The target was a NusB/RsmB/TIM44 domain-containing protein from Pseudomonadota.

Its sequence: MTNVKNNSRLIIVQLLYSYYLNQEKLLFDFKNPYKRFIKKICNGVIENNLVLEEKLINFLDKKFDLKNFEIIFSIILKSAIYEIFIYKKTPFKVVIDEYLKITKMFLNDKQKNIINAVLDKIAKSA

The starting minibinder: SEEEERQAEFVELTFRLAVALKETGVLSREKVVKLLRKEAQKDFPDPATVERMLERLVAAYDAA

A model of the two together, with the target as the first chain:
């Protein structure tokens, strides 16, 4: 079994999901060996939200309506875009692979195919 | 039917979400319940259906 407790990017997605859906400020009061990284990425995504949404729209086809785009999809993709184009501490192939693992955990096959196609576009642009 | 397929997809995805949220432990139970309720409300407009689905999801979370 994959050690879910230490999957930092899964935790980033869960915290951002809580932030966006519950509209509550994030607290980083849990114990985790990757807490500094988790905090850095979460805050980076929140602070750069508008730029990340603009970049995300450019990777989507023009017929997509971002308002109807699932929040979890946008969080996964914005986090990947942030790590690849702004944070720039992890090789883009590693970032893509890690977020593909998260789509596998969270999403059904149809949803996974949508996200994987966009992640592929992001990778080709890196 | 399409409605039955949509319900099955919701159940499968949201149970996995609930289990993963328990295992990482980074959100309080209160915040988890709020998230799961909002997920159910997105797919089920009837409040009685929402509470029934929420009860199942919270049970999965607690059992994880």
């Amino acid at each position: 079994m994959t050690n879910v407790k230490n999957n930092s990017r899964l935790i980033i997605v869960q915290l951002l999901y809580s932030y966006y859906l519950n509209q509550e400020k994030l607290l980083f009061d849990f114990k985790n060996p990757y807490k500094r990284f988790i905090k850095k990425i979460c805050n980076g995504v929140i602070e750069n939200n508008l730029v990340l949404e603009e970049k995300l729209i450019n990777f989507l086809d023009k017929k997509f309506d971002l308002k109807n785009f699932e929040i979890i999809f946008s969080i996964i993709l914005k986090s990947a875009i942030y790590e690849i184009f702004i944070y720039k501490k992890t090789p883009f192939k590693v970032v893509i692979d890690e977020y593909l693992k998260i789509t596998k955990m969270f999403l059904n096959d149809k949803q996974k195919n949508i996200i994987n196609a966009v992640l592929d576009k992001i990778a080709k642009s890196a | 039917s399409e409605e039955e397929e949509r319900q099955a997809e919701f159940v499968e995805l949201t149970f996995r979400l609930a289990v993963a949220l328990k295992e990482t432990g980074v959100l309080s139970r209160e915040k988890v319940v709020k998230l799961l309720r909002k997920e159910a409300q997105k797919d089920f407009p009837d409040p009685a259906t929402v509470e029934r689905m929420l009860e199942r999801l919270v049970a999965a979370y607690d059992a994880a």

All structures and binding effects here were predicted from computer models, not measured.

The first variant combined E9Q, L21E and L27F, and its predicted affinity fell relative to the starting design, our initial baseline. Binder Leu27, in a loop, had rested on target Ser18, and phenylalanine reached Gln14 and Leu15 as well. Binder position 21 still lay against target Gln14, and position 9 still only grazed target Asn108. Meanwhile, binder Lys38 moved its hydrogen bond from the target's Leu21 backbone to Asn22. Putting a charge where a leucine had packed may have cost more than the ring gained, but these effects weren't separated.

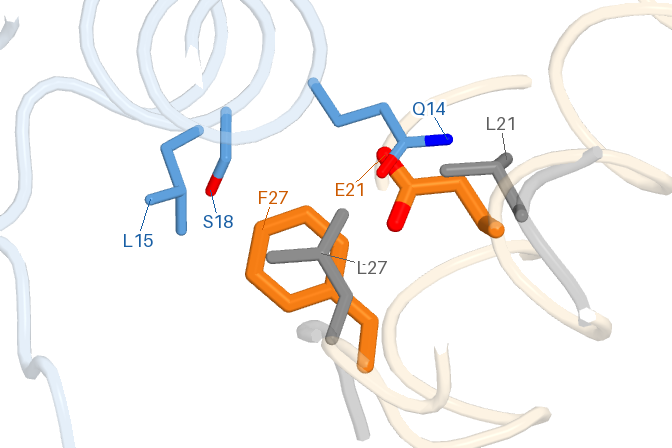
L27F and L21E near target Gln14, Leu15 and Ser18, with old side chains in gray, new ones in orange and target residues in blue. Only one of the repeated predictions is pictured each time, with dashes for its possible hydrogen bonds; the text follows the consensus of the predictions, so the two can differ.

T24I, when placed in the baseline, shifted predicted binding very unfavorably. Binder Thr24, on the first helix, had nestled among target Val4, Leu10, Ile11 and Gln14, hydrogen bonding to that glutamine. With isoleucine, the binder could not be placed reliably on the target. Isoleucine keeps threonine's branching but is larger and has no hydroxyl, so crowding and the missing bond were both plausible causes.

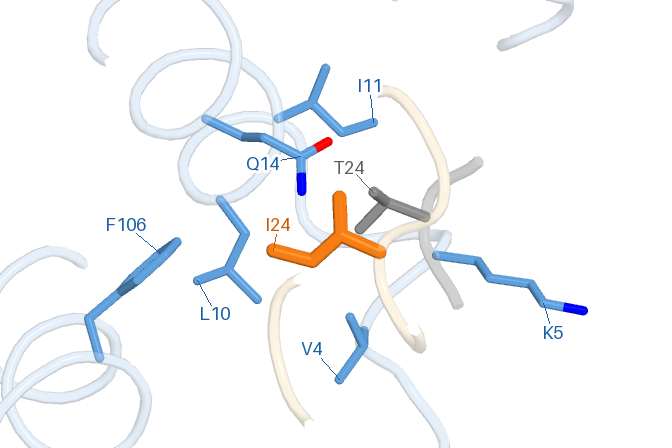
T24I among target Val4, Leu10, Ile11 and Gln14.

Next came L17F, L35K and E39R, with predicted affinity greatly diminished versus the baseline. On the binder's second helix, Leu35 had packed against target Tyr17 and Ser18, and Glu39 had hydrogen bonded to that tyrosine. Binder Leu17 had only brushed target Tyr17 and Phe106. No dependable complex emerged for the variant. A lysine at the packed position 35 may have been costly to bury, though any of the mutations could have contributed.

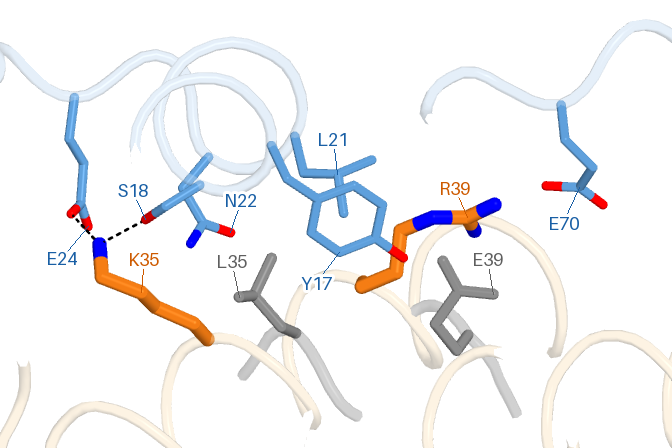
L35K and E39R beside target Tyr17, Ser18, Leu21 and Glu70.

For the L27I variant, computed affinity relative to the baseline fell steeply. Binder Leu27 had leaned on target Ser18, whereas its isomer left the binding arrangement uncertain. Isoleucine branches closer to the backbone, which may not have suited this loop, but the old contact alone didn't explain so large a loss.

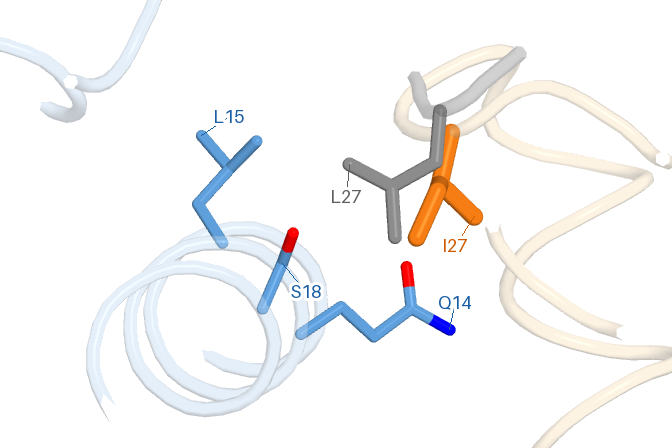
L27I, laid onto the earlier design's pose, near target Gln14, Leu15 and Ser18.

Putting T24Q into the baseline moved predicted binding sharply for the worse. Binder Thr24's packing and its hydrogen bond to target Gln14 gave way to a model with no trustworthy interface. Glutamine can form hydrogen bonds too, but its polar group sits much farther from the backbone. That suggested reach and shape mattered here as well as polarity.

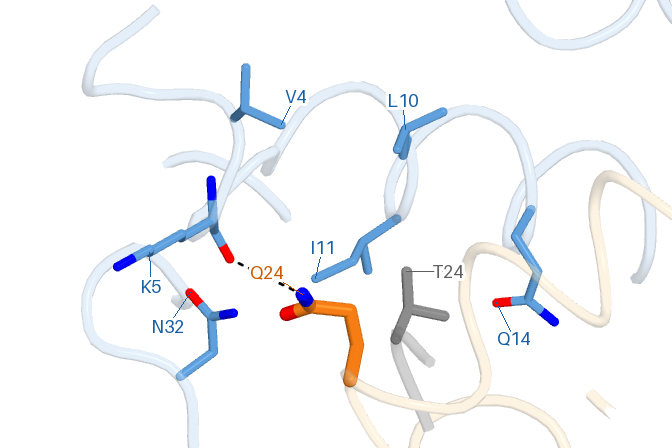
T24Q with target Val4, Leu10, Ile11 and Gln14.

With L17M, predicted affinity improved greatly over the baseline. Leu17, on the binder's first helix, had scarcely reached target Tyr17 and Phe106, while methionine settled against target Gln14 and Phe106. Its longer, unbranched side chain probably filled space that leucine left empty, and its polarizable sulfur generally suits aromatic neighbors. This variant became the baseline.

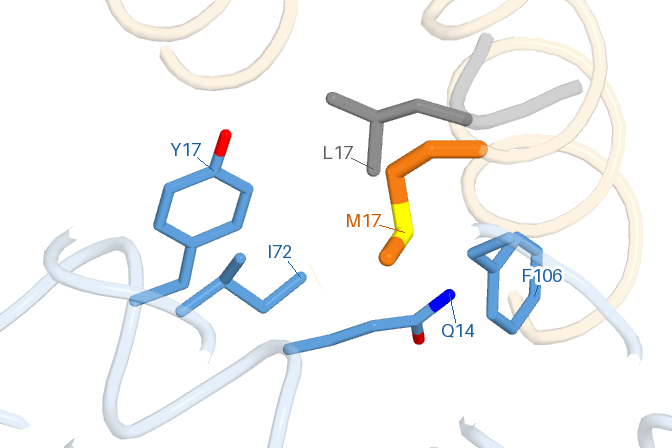
L17M facing target Gln14, Tyr17, Ile72 and Phe106.

For the variant carrying T24L, V26F and L27Y, expected affinity dropped far below the new baseline. Binder Val26 had fitted against a hydrophobic patch of target Ile11, Leu15 and Phe30, flanked by the binder's Thr24 and Leu27. With all three enlarged, the model found no convincing placement. Crowding was a reasonable guess, along with the removal of the hydroxyl that bonded to target Gln14.

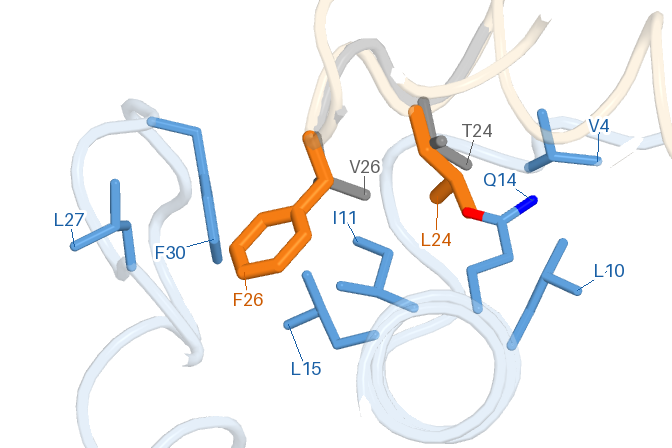
T24L and V26F, overlaid on the earlier design's pose, near target Ile11, Gln14, Leu15 and Phe30.

E9M, T24I and L27E, introduced together, shifted modelled binding very unfavorably. In the baseline, binder Glu9 hydrogen bonded to target Asn108, binder Thr24 did so to target Gln14, and binder Leu27 touched target Ser18. The mutations removed those polar groups and put a charge in place of the leucine, and no reliable interface remained. T24I had already been very damaging alone, so it may have been enough.

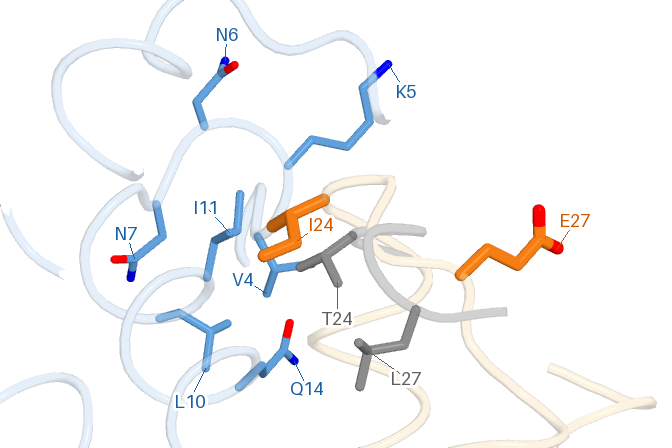
T24I and L27E, superimposed on the earlier design's pose, with target Val4, Leu10, Ile11 and Gln14.

As for V26L, predicted affinity was much diminished versus the baseline. Binder Val26's contacts with target Ile11, Leu15 and Phe30 were replaced by an uncertain docking. Leucine is also hydrophobic and only one carbon larger, so this patch seemed to demand a close match in shape.

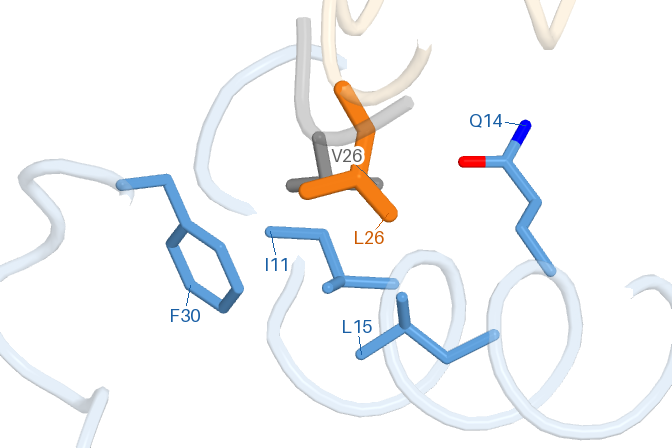
V26L against target Ile11, Gln14, Leu15 and Phe30.

For the L35T variant, predicted affinity rose relative to the baseline. Binder Leu35 had been lying against target Tyr17 and Leu21. Threonine kept that packing, extended it to target Ser18, and hydrogen bonded to target Ser18 and Asn22. With both a methyl and a hydroxyl, it apparently suited this partly polar surface. Elsewhere, binder Met17 picked up target Tyr17 and Ile72, and binder Thr24 picked up target Leu10, although binder Lys38 lost its bond to the target backbone. L35T joined L17M in the baseline.

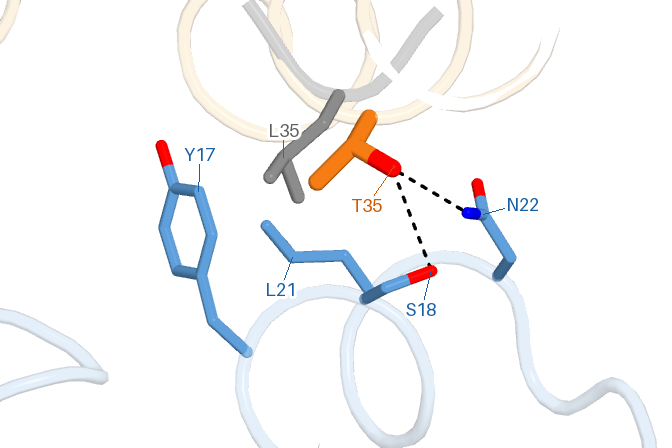
L35T beside target Tyr17, Ser18, Leu21 and Asn22.

M17W, when placed in that baseline, weakened predicted binding severely. Tryptophan retained binder Met17's partners, target Gln14, Tyr17, Ile72 and Phe106, and added Leu10 and Val13. But binder Thr24 lost touch with target Leu10, and binder Thr35 stopped packing against target Ser18 and Leu21. The bulky ring may have won its own contacts by unseating other parts of the interface.

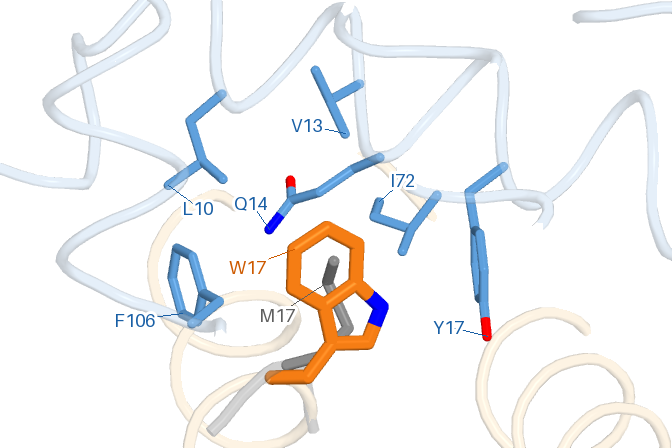
M17W among target Leu10, Val13, Gln14, Tyr17, Ile72 and Phe106.

The combination of M17Y, K31H and K38W left computed affinity diminished versus the baseline. Tyrosine at binder position 17 lacked methionine's contact with target Ile72. Binder His31 touched target Asn22 and offered target Glu24 a hydrogen bond in place of lysine's salt bridge, while binder Trp38 spread beyond target Leu21 to Tyr17 and Ile71. Binder Lys42 gained a salt bridge to target Glu70, but binder Glu9 and Ala20 lost their hydrogen bonds to the target. The losses presumably outweighed the gains, with no single mutation clearly responsible.

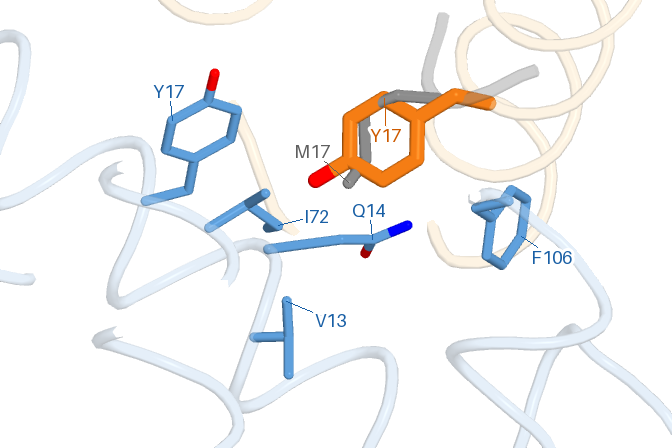
M17Y near target Gln14, Tyr17, Ile72 and Phe106.

For the L21H variant, predicted affinity fell a long way from the baseline. Histidine, like binder Leu21 before it, sat against target Gln14. The differences were nearby, where binder Met17 came away from target Gln14 and Ile72, and binder Thr24 from target Leu10. A rigid, more polar ring may have disturbed how the first helix was seated.

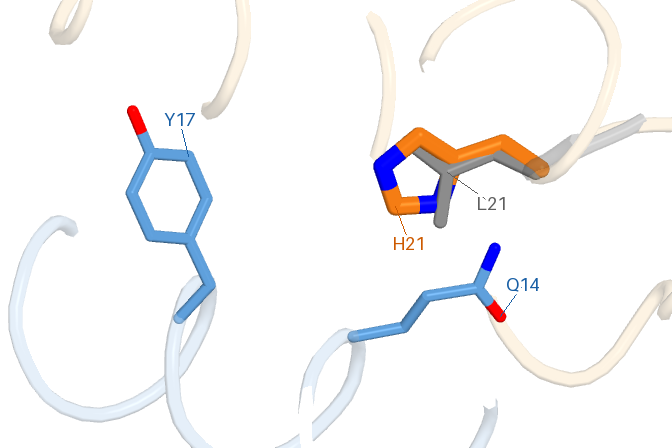
L21H next to target Gln14 and Tyr17.

E39Q, when placed in the baseline, left predicted binding about where it was. Binder Glu39 had hydrogen bonded to target Tyr17 and packed against target Tyr17 and Leu21, but it sat close to the like charge of target Glu70. Glutamine kept the tyrosine contacts and removed the charge, while losing the leucine contact. Those changes may have offset each other, and the mutation wasn't carried forward.

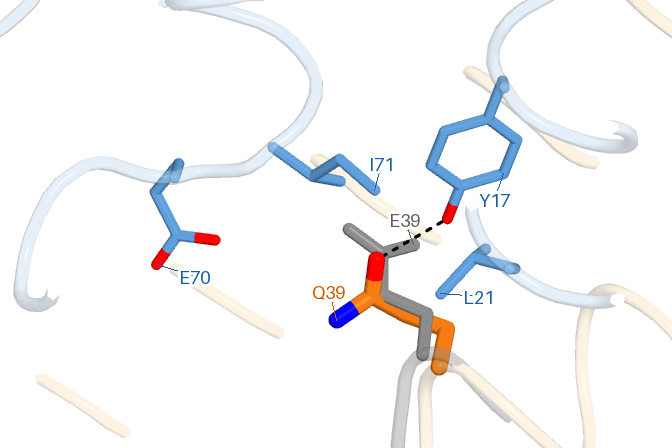
E39Q with target Tyr17, Leu21, Glu70 and Ile71.

With L21H, K34H and L36I together, expected affinity was diminished versus the baseline. Binder Lys34 had formed a salt bridge with target Glu24, whereas histidine merely skimmed target Asn22. Binder positions 21 and 36 kept their respective partners, target Gln14 and Tyr17, but binder Met17 again slipped off that glutamine. L21H was a likely contributor, although the contacts didn't make clear why this combination suffered less than L21H alone.

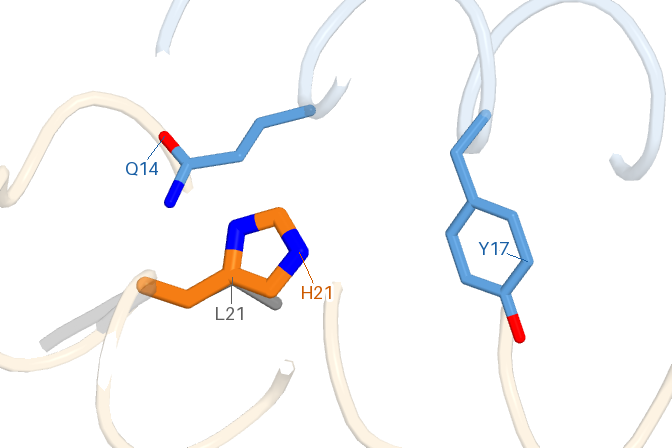
L21H in the combined variant, beside target Gln14 and Tyr17.

For the variant with F15S, E39K and M53L, predicted affinity rose above the baseline. Where binder Glu39 had faced a like charge, lysine formed a salt bridge with target Glu70. It gave up the hydrogen bond to target Tyr17 but packed along target Tyr17, Leu21 and Ile71. Binder positions 15 and 53 made no consistent target contact before or after. The charge reversal was therefore the likeliest explanation, though it was never tested alone, and all three mutations entered the baseline.

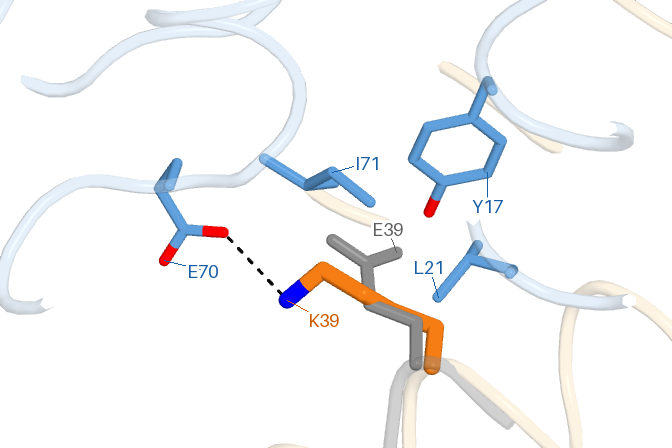
E39K alongside target Tyr17, Leu21, Glu70 and Ile71.

T24N, T35N and K42M, added to that baseline, shifted predicted binding very unfavorably. Both asparagines preserved the threonines' hydrogen bonds. However, binder Asn24 no longer packed against target Val4, Leu10 or Gln14, leaving just Ile11, and binder Asn35 lost target Tyr17. Binder position 42 stayed at the fringe of the interface. This suggested that hydrogen bonds weren't enough without threonine's nonpolar packing, though the share of each position remained unknown.

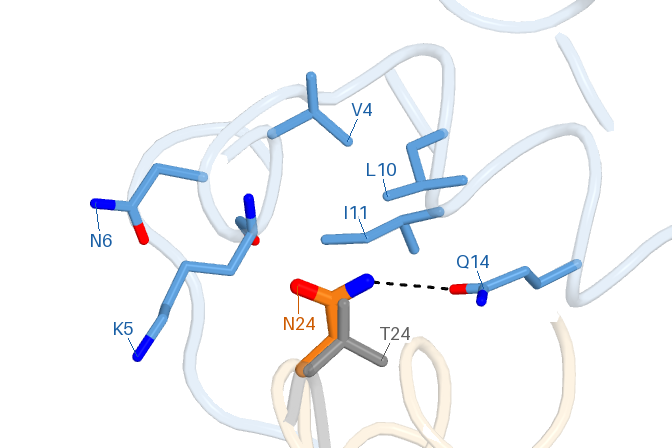
T24N near target Val4, Leu10, Ile11 and Gln14.

With T24R, V26S and K39E, modelled affinity was greatly diminished versus the baseline. A long, charged arginine replaced the binder's compact Thr24, a polar serine replaced the valine facing target Ile11, Leu15 and Phe30, and glutamate replaced the lysine paired with target Glu70. Each change could have hurt, but the predicted complex was too uncertain to show how.

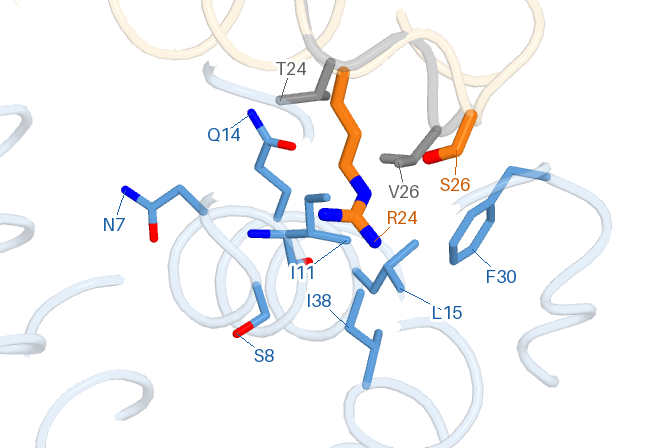
T24R and V26S, laid onto the earlier design's pose, near target Ile11, Gln14, Leu15 and Phe30.

The best design overall thus carried F15S, L17M, L35T, E39K and M53L. It was predicted to bind far better than the start, with a confidently modelled interface.

Its sequence: SEEEERQAEFVELTSRMAVALKETGVLSREKVVKTLRKKAQKDFPDPATVERLLERLVAAYDAA

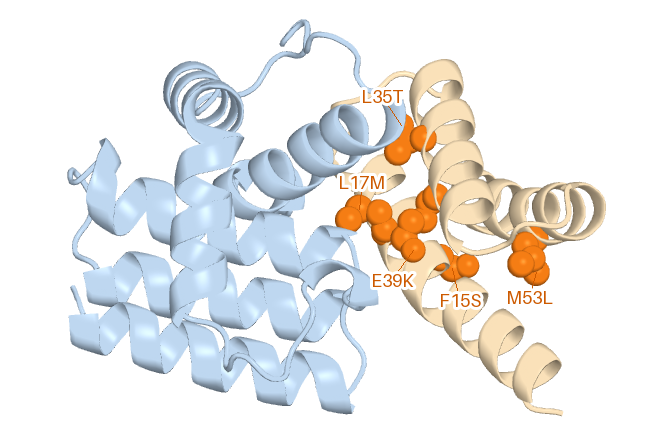
The whole final complex, with the target in pale blue, the binder in pale orange and side chains that differ from the start as orange spheres.

So what did this target want from a binder? On the binder's first helix, the predictions favored a flexible methionine at 17, reaching target Gln14, Tyr17, Ile72 and Phe106, and a leucine at 21. They favored threonine at 24, which combined close packing with a hydrogen bond to target Gln14, and every variant that replaced it fared far worse. In the loop, they preferred valine at 26 and leucine at 27, where even conservative swaps were costly.

On the binder's second helix, the predictions favored threonine at 35, packing while bonding to target Ser18 and Asn22. With less direct support, they also favored lysines opposite the target's acids, at binder positions 31 and 34 for Glu24 and at 39 for Glu70. What they argued against was aromatic rings at binder positions 17 and 21, extra bulk at 24 and 26, and polar substitutions that kept a hydrogen bond but gave up the packing around it.